# An acidic strand and an extended tail: recognizing a DUF306 protein

An aspartate, its charge reinforced by another just along the same strand, marked the binding site on a DUF306 domain-containing protein from Flavobacterium. An 85-residue minibinder was modelled against this site. Nothing here was measured, and every structure and outcome is a prediction.

Target sequence: MKKILGIIAVAAFVTGCGSTKGDTPQQMLTTSTWELQSIQGKKATMEDFANGMPYVNFAADYKINGKGGCNNFSGSYNLNEEGGINISRLVSTKMYCDGVRENDFLQLLETSDAVDVDKDKITLLKQTKEVLVLVPKK

Starting binder sequence: REYELYELRRRIFRAAREELRRAEEEAGGRSIELRMRVRFEDGSEERYSARSMREARKIVSYIVERYAGRGRRFTVEMEVVILPP

This is the structural model for those sequences.
Amino acid sequence: MKKILGIIAVAAFVTGCGSTKGDTPQQMLTTSTWELQSIQGKKATMEDFANGMPYVNFAADYKINGKGGCNNFSGSYNLNEEGGINISRLVSTKMYCDGVRENDFLQLLETSDAVDVDKDKITLLKQTKEVLVLVPKK
Amino acid sequence: REYELYELRRRIFRAAREELRRAEEEAGGRSIELRMRVRFEDGSEERYSARSMREARKIVSYIVERYAGRGRRFTVEMEVVILPP
Repeated sequence: MKKILGIIAVAAFVTGCGSTKGDTPQQMLTTSTWELQSIQGKKATMEDFANGMPYVNFAADYKINGKGGCNNFSGSYNLNEEGGINISRLVSTKMYCDGVRENDFLQLLETSDAVDVDKDKITLLKQTKEVLVLVPKK
Repeated sequence: REYELYELRRRIFRAAREELRRAEEEAGGRSIELRMRVRFEDGSEERYSARSMREARKIVSYIVERYAGRGRRFTVEMEVVILPP
């Protein structure tokens, strides 16, 4: 027995001529330091990150670094052509900061499987769910 | 615009992701399948199916590169089917 849940139509119209320019997802990621705006669908607050909002830098050599709350972290990332991301080998310093959601941030970062890149924000996804939203840090 | 194809890919993928997300909530652990129908101005169509976000991403990227990248206009219809055990 099959059930059809619904029918959604998306109209797609483009006038594009052949050439996709050199705006790869990686190139877009490297343009900014990306600061956390939302975590697990909720706006990140200073109550959750009293020692400063987490941020992430994506380097052109496929390295990643940033701050998860109190601690600096570093690691590696890979992208594929379909928007998949794999962040791995995260290591961080081990300063204890009471009440800071650093481990949540780092765990969500490392377990994300896709990224949606826009000029003004990036969204990290786990399957169908948005897990982190980051914006350019001023 | 040089970012037009990436934006189209994002738009179609977001729609697919939302349909799969809603279906996962409804399915209660049962298998689901996203079905996509691409219709062109000349009346021809192509059909695709995906059972995961990874497969959906590949199909959307293929459709956009192959057709939109060559200036071809199309619409994409999507439906999600909950499969029997």

That aspartate, target Asp116, formed salt bridges with Arg10 and Arg14 on the binder's first helix. The binder's second helix lay against the loop carrying target Glu82. Each variant was compared with the baseline, the best design so far, and only advantageous variants were carried forward. Below, residues belong to the binder unless assigned to the target.

## The helices and the edge strand

The first variant combined R1Q, at an amino-terminal arginine with no steady partner, with S61F, at a second-helix serine that grazed target Glu81 and Glu82. It was predicted to be advantageous and became the baseline. Gln1 rested on target Val14 and made a backbone hydrogen bond to target Thr20, while Phe61 lay against both glutamates. Glu4 and Leu5 also reached target Val14. Broader packing probably helped, although neither replacement was tested alone.

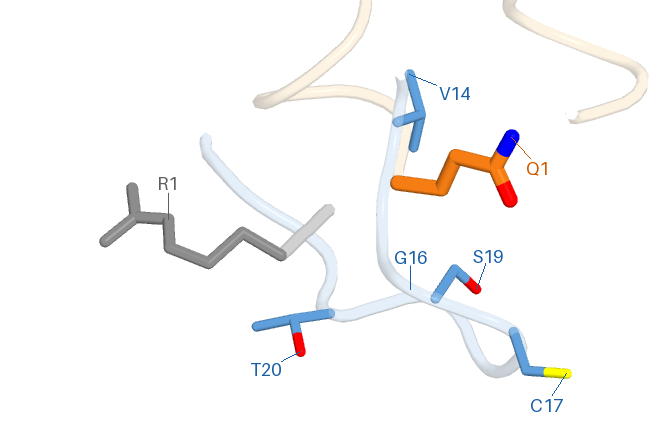
R1Q near target Val14 and Thr20, with the old binder laid onto the new pose, the old side chain gray, the new orange and target residues blue. Dashes in these pictures mark polar contacts in a single prediction; only those that persist from model to model count as bonds in the text.

M53A shortened a second-helix methionine lying against target Gln127 and Thr128. This too was predicted to be advantageous, and it was kept. Ala53 touched only the glutamine, and some contacts with the target's amino terminus disappeared. A small side chain may have fitted more easily, but the contacts did not explain the gain.

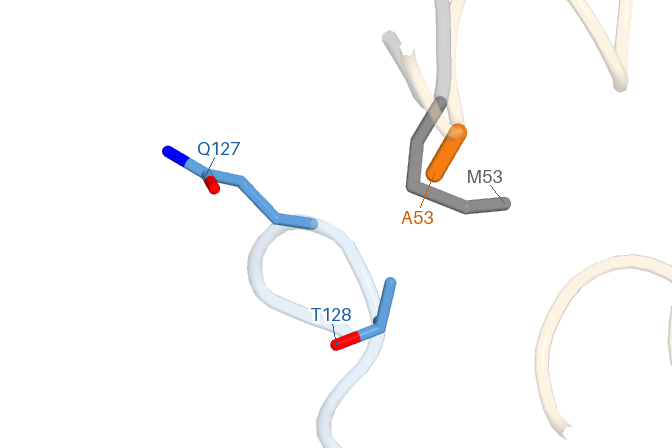
M53A beside target Gln127 and Thr128.

On the third strand, V80P replaced a valine whose backbone hydrogen-bonded to target Leu5. The replacement was predicted to be tolerated, without benefit. Pro80 leaned on that leucine instead, perhaps offsetting the missing bond.

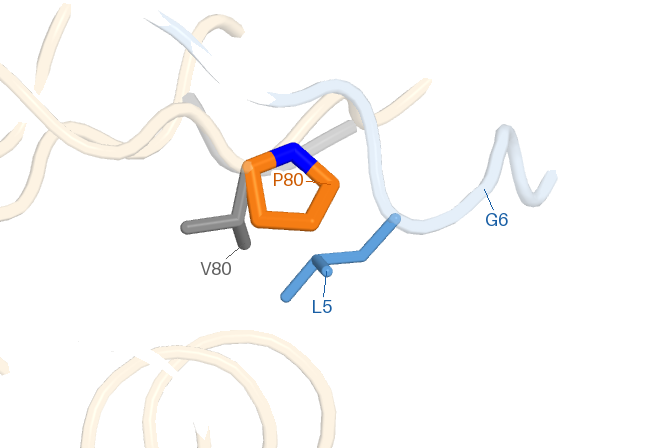
V80P beside target Leu5 and Gly6.

E4L, R22M, R57W and T75M came together. Glu4 had touched target Val14, Arg57 target Glu82, Gly83 and Ala114, and Thr75 target Ala11, while Arg22 had no regular partner. The set was predicted to be severely damaging, and no reliable complex emerged. Trading arginine for bulky tryptophan on an acidic surface was one plausible cause.

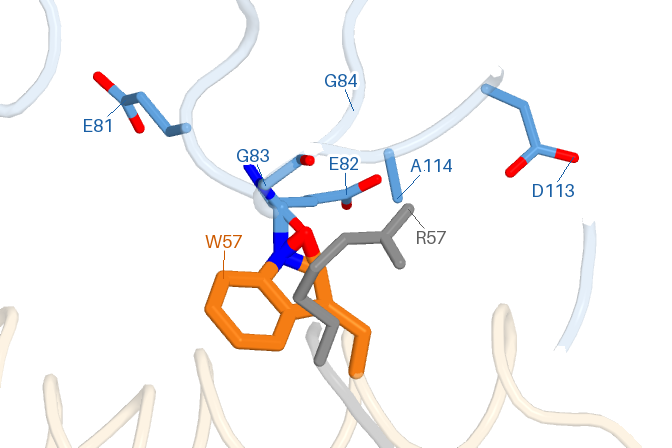
R57W among target Glu82, Gly83, Asp113 and Ala114.

Near the carboxyl terminus, P84Y replaced a proline resting on target Met1. Tyrosine was predicted to be tolerated. It only brushed the methionine, suggesting that this peripheral contact mattered little.

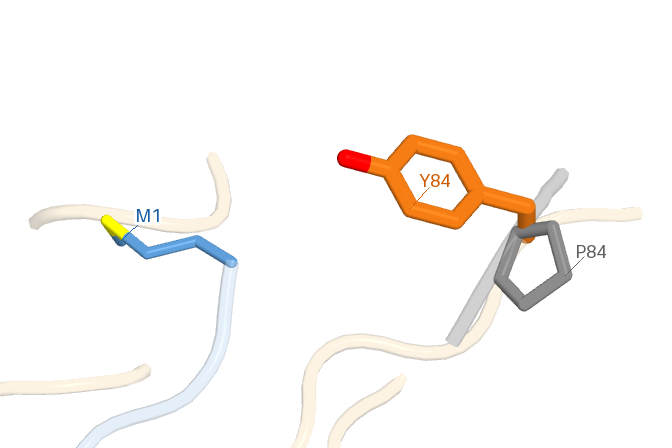
P84Y near target Met1, with the old binder superposed on the new pose.

## The long helix and its charged neighbours

Another variant joined Q1R, E7F, E24Y and E79L. Gln1 had grazed target Ser19, Glu7 sat near the like-charged target Asp118, Glu24 hydrogen-bonded to target Thr128, and Glu79 lay on target Ile4. Together they were predicted to be strongly damaging. The binder could not be placed with confidence, so any relief of charge repulsion was apparently outweighed.

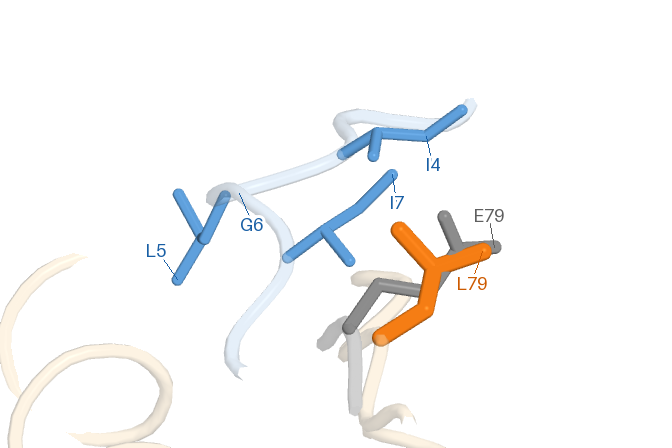
E79L near target Ile4 and Ile7.

E7Y, F13W, E26F and R73M altered Glu7 again, along with Phe13, which skimmed target Leu125, Glu26, salt-bridged to target Lys3, and Arg73, resting on target Phe13. The prediction was again severely damaging. Trp13 and Met73 preserved the old contacts and Tyr7 brushed target Lys119, but Phe26 found no partner. Arg10 lost its bridge to target Asp116 and Arg57 left target Glu82, although Arg14 gained a bridge to target Asp118. The added rings seemed to offer little packing in return.

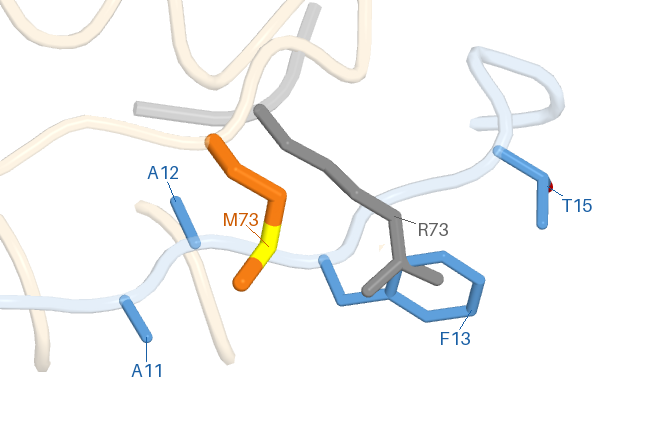
R73M beside target Ala12 and Phe13.

E26D shortened the first-helix glutamate paired with target Lys3 and was predicted to be tolerated. Asp26 gave up the salt bridge and merely grazed target Leu5, so that pairing appeared dispensable.

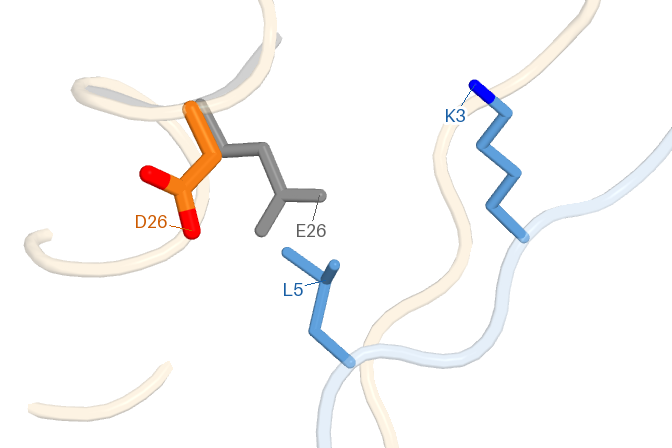
E26D near target Lys3 and Leu5.

E4D and R10D changed Glu4, on target Val14, and Arg10, which bridged target Asp116 and Asp118 and hydrogen-bonded to the backbone of target Val117. The pair was predicted to be highly damaging, leaving no dependable binding mode. A carboxylate facing those aspartates would probably be repelled, though E4D may have contributed.

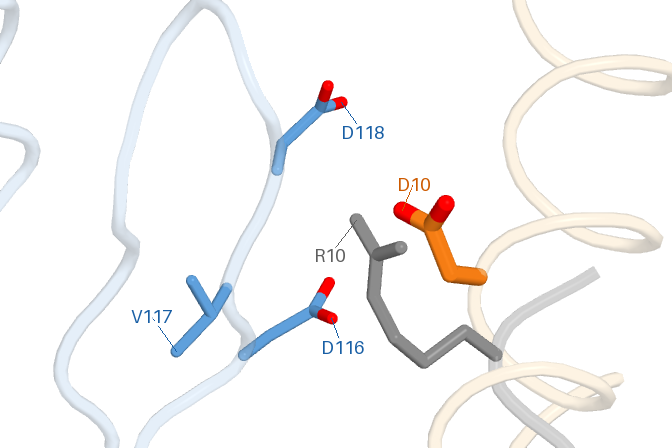
R10D facing target Asp116, Val117 and Asp118.

R10Y made the same arginine aromatic, while Y3F removed the hydroxyl from a tyrosine touching target Thr20. This variant was also predicted to be severely damaging, with no credible docked arrangement. Since tyrosine is neutral, losing the positive charge may have sufficed, but Y3F could not be excluded.

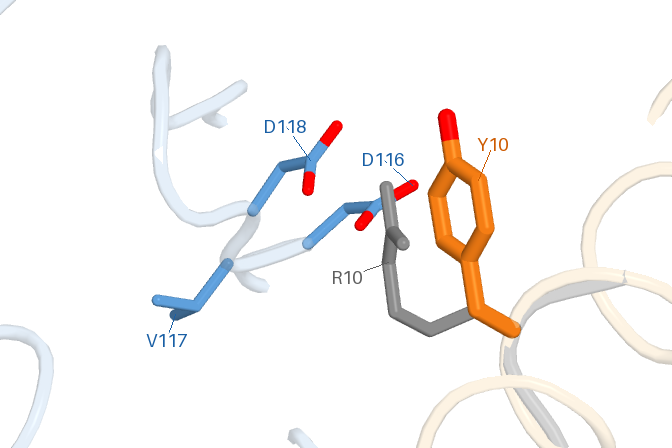
R10Y near target Asp116 and Asp118, with the variant laid onto the earlier pose.

## The flanking loops and the acidic strand

F61M and E79D replaced the ring against target Glu81 and Glu82 and the glutamate against target Ile4. They were predicted to be very damaging, and the complex became uncertain. Either the flat ring or glutamate's longer reach may have supplied important packing.

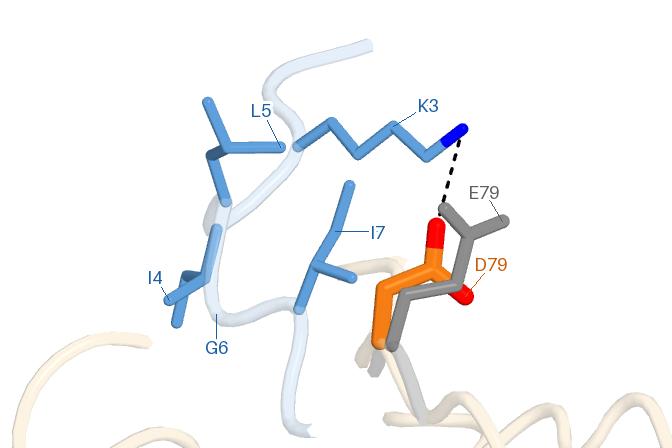
E79D alongside target Ile4 and Ile7.

R17S, E26Q, K58T and V76L followed. Arg17 had bridged target Glu130, lain against target Leu125 and Thr128, and bonded to that threonine's backbone. Glu26 had paired with target Lys3, Lys58 touched target Glu82, and Val76 skimmed target Ala9 and Val10. The combination was predicted to be severely damaging, without a trustworthy pose. Serine's inability to span arginine's contacts was a likely contributor.

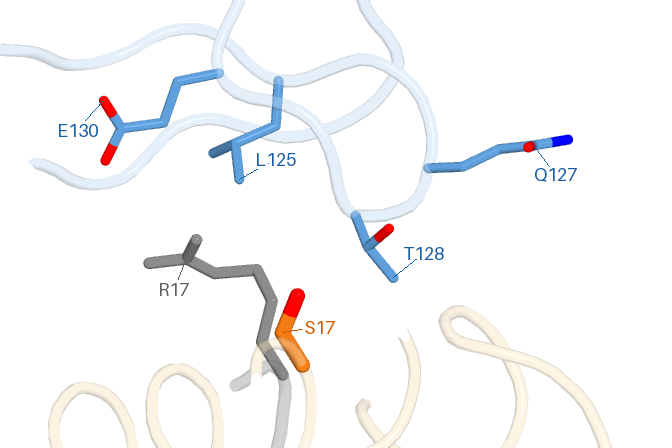
R17S near target Leu125, Thr128 and Glu130.

F13R and R14K on the first helix accompanied V80P and V81T on the third strand. Phe13 had brushed target Leu125, Arg14 bridged target Asp116, Val80 bonded to the backbone of target Leu5, and Val81 touched target Lys2. Predicted to be advantageous, this variant became the baseline.

Arg13 and Arg17 now bridged target Asp116, whereas Arg10 lost that bridge and Lys14 had no steady contact. Arg17 released the backbone of target Thr128, and Arg57 gained a bridge to target Asp113. Pro80 kept the backbone bond, necessarily through its carbonyl, and Thr81 met target Ile4. Better placement of positive charge may explain the gain, though no single replacement could be credited.

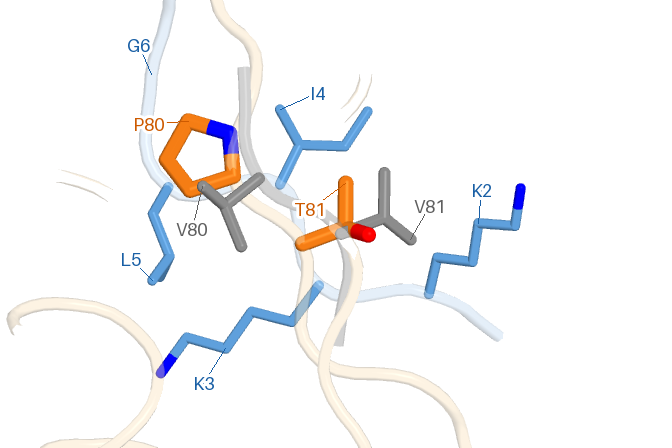
V80P and V81T alongside target Lys2, Ile4 and Leu5.

R17Q and F74Q removed the arginine now bridging target Asp116 and Glu130 and a third-strand phenylalanine that met target Ala12 through packing and a backbone bond. The result was predicted to be strongly damaging, and no convincing complex formed. Glutamine cannot make salt bridges, which again implicated Arg17, although the lost ring may also have mattered.

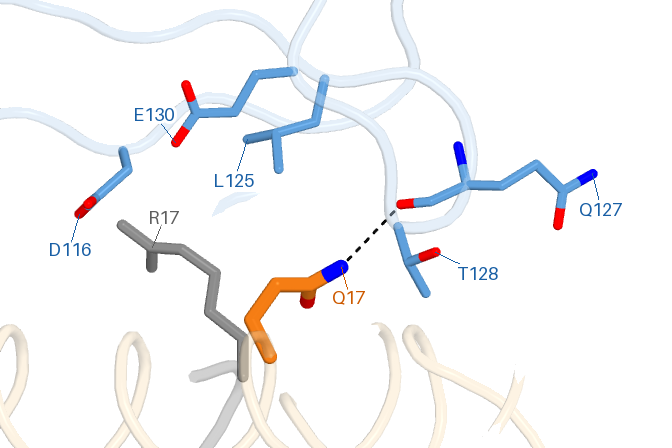
R17Q among target Asp116, Leu125, Thr128 and Glu130.

E7Q neutralized the glutamate near target Asp118. It was predicted to be tolerated but brought no gain. Gln7 lightly touched target Met28, Val117 and Asp118, and the original repulsion had presumably cost little.

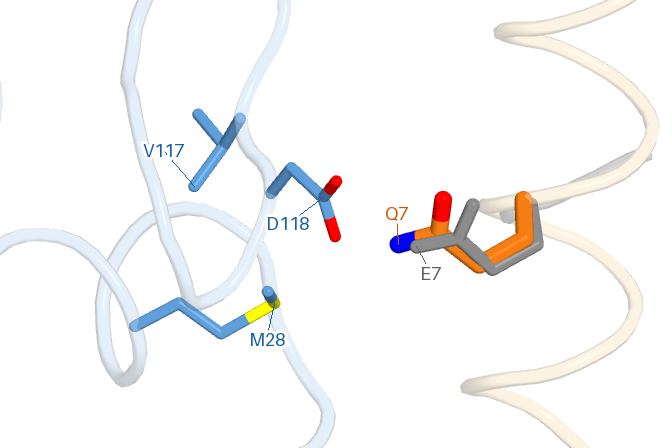
E7Q near target Met28, Val117 and Asp118.

## Along the target's amino-terminal tail

Q1R, E19L, S52N and P80V were applied together. Gln1 had skimmed target Val14, Gly18 and Thr20, Glu19 rested on target Ile8, Ser52 lacked a steady partner, and Pro80 bonded to target Leu5. The variant was predicted to be damaging. Arg1 additionally brushed target Gly22 and Leu19 reached target Gly6, while Asn52 and Val80 behaved like their predecessors. These contacts left the decline unexplained.

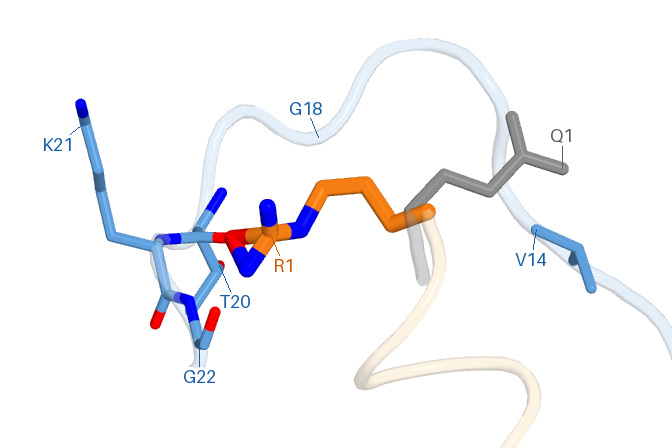
Q1R near target Val14, Gly18, Thr20 and Gly22.

On the first strand, E33Y replaced a glutamate salt-bridged to target Lys2. Tyrosine here was predicted to be damaging. It only grazed the lysine, and new packing elsewhere along the tail apparently failed to make up for the lost charge pair.

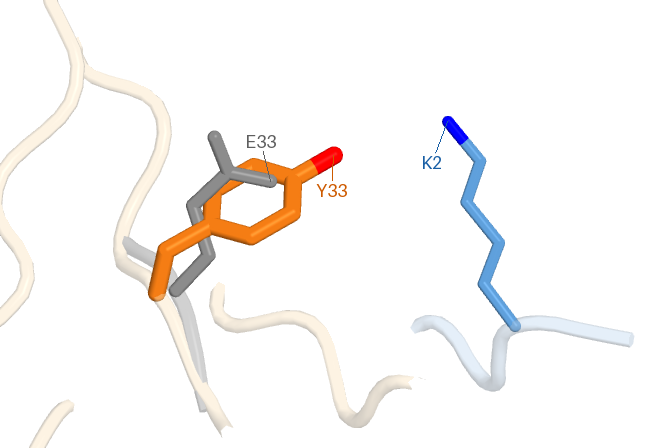
E33Y beside target Lys2.

T81Q and L83Y changed residues lying against target Ile4 and Lys2, respectively. The pair was predicted to be tolerated. Gln81 just reached target Lys2 and Tyr83 held no steady contact, suggesting that side-chain packing at this end contributed little.

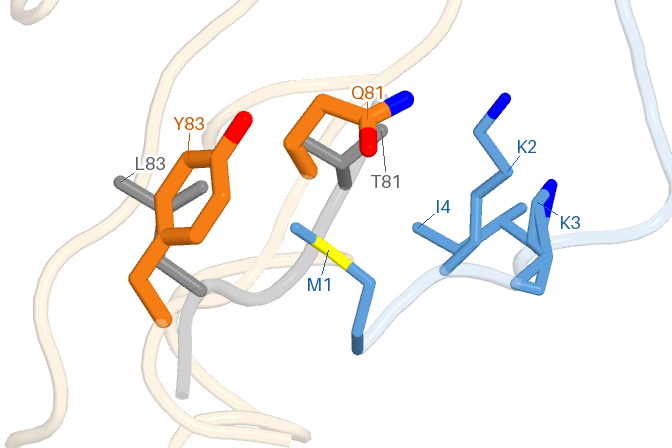
T81Q and L83Y near target Lys2 and Ile4.

## The interface as a whole

The best design carried R1Q, F13R, R14K, M53A, S61F, V80P and V81T. It was predicted to be far better than the start, with a confidently modelled interface.

Final binder sequence: QEYELYELRRRIRKAAREELRRAEEEAGGRSIELRMRVRFEDGSEERYSARSAREARKIVFYIVERYAGRGRRFTVEMEPTILPP

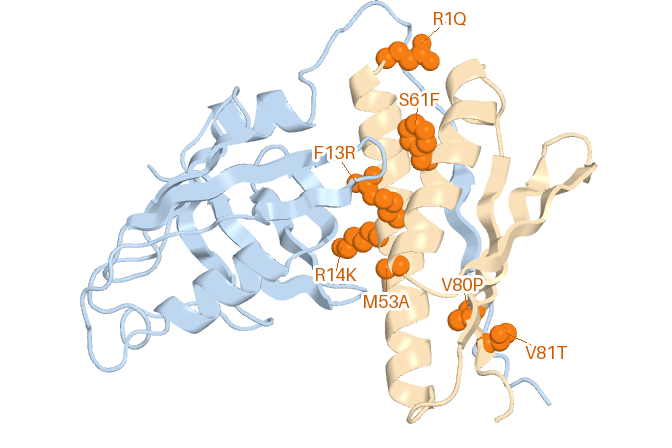
The final complex, with the target pale blue, the binder pale orange and side chains differing from the start as orange spheres.

The predictions favored arginines at binder positions 10, 13 and 17, facing target Asp116, Asp118 and Glu130. On the second helix they favored a small residue at 53 and, less certainly, arginine at 57 and phenylalanine at 61. Along the target's tail, they favored backbone pairing through binder residues 74 to 82 and glutamate at 33 opposite target Lys2. Positions 7, 26, 80, 81, 83 and 84 allowed some variation.

The changes to avoid were tyrosine at 33 and, on the evidence of combined replacements only, loss of Arg10, Arg17 or Glu79 and the addition of several aromatic rings to the first helix. Overall, the predictions favored long, positive side chains over the target's acidic strand and a paired strand along its tail.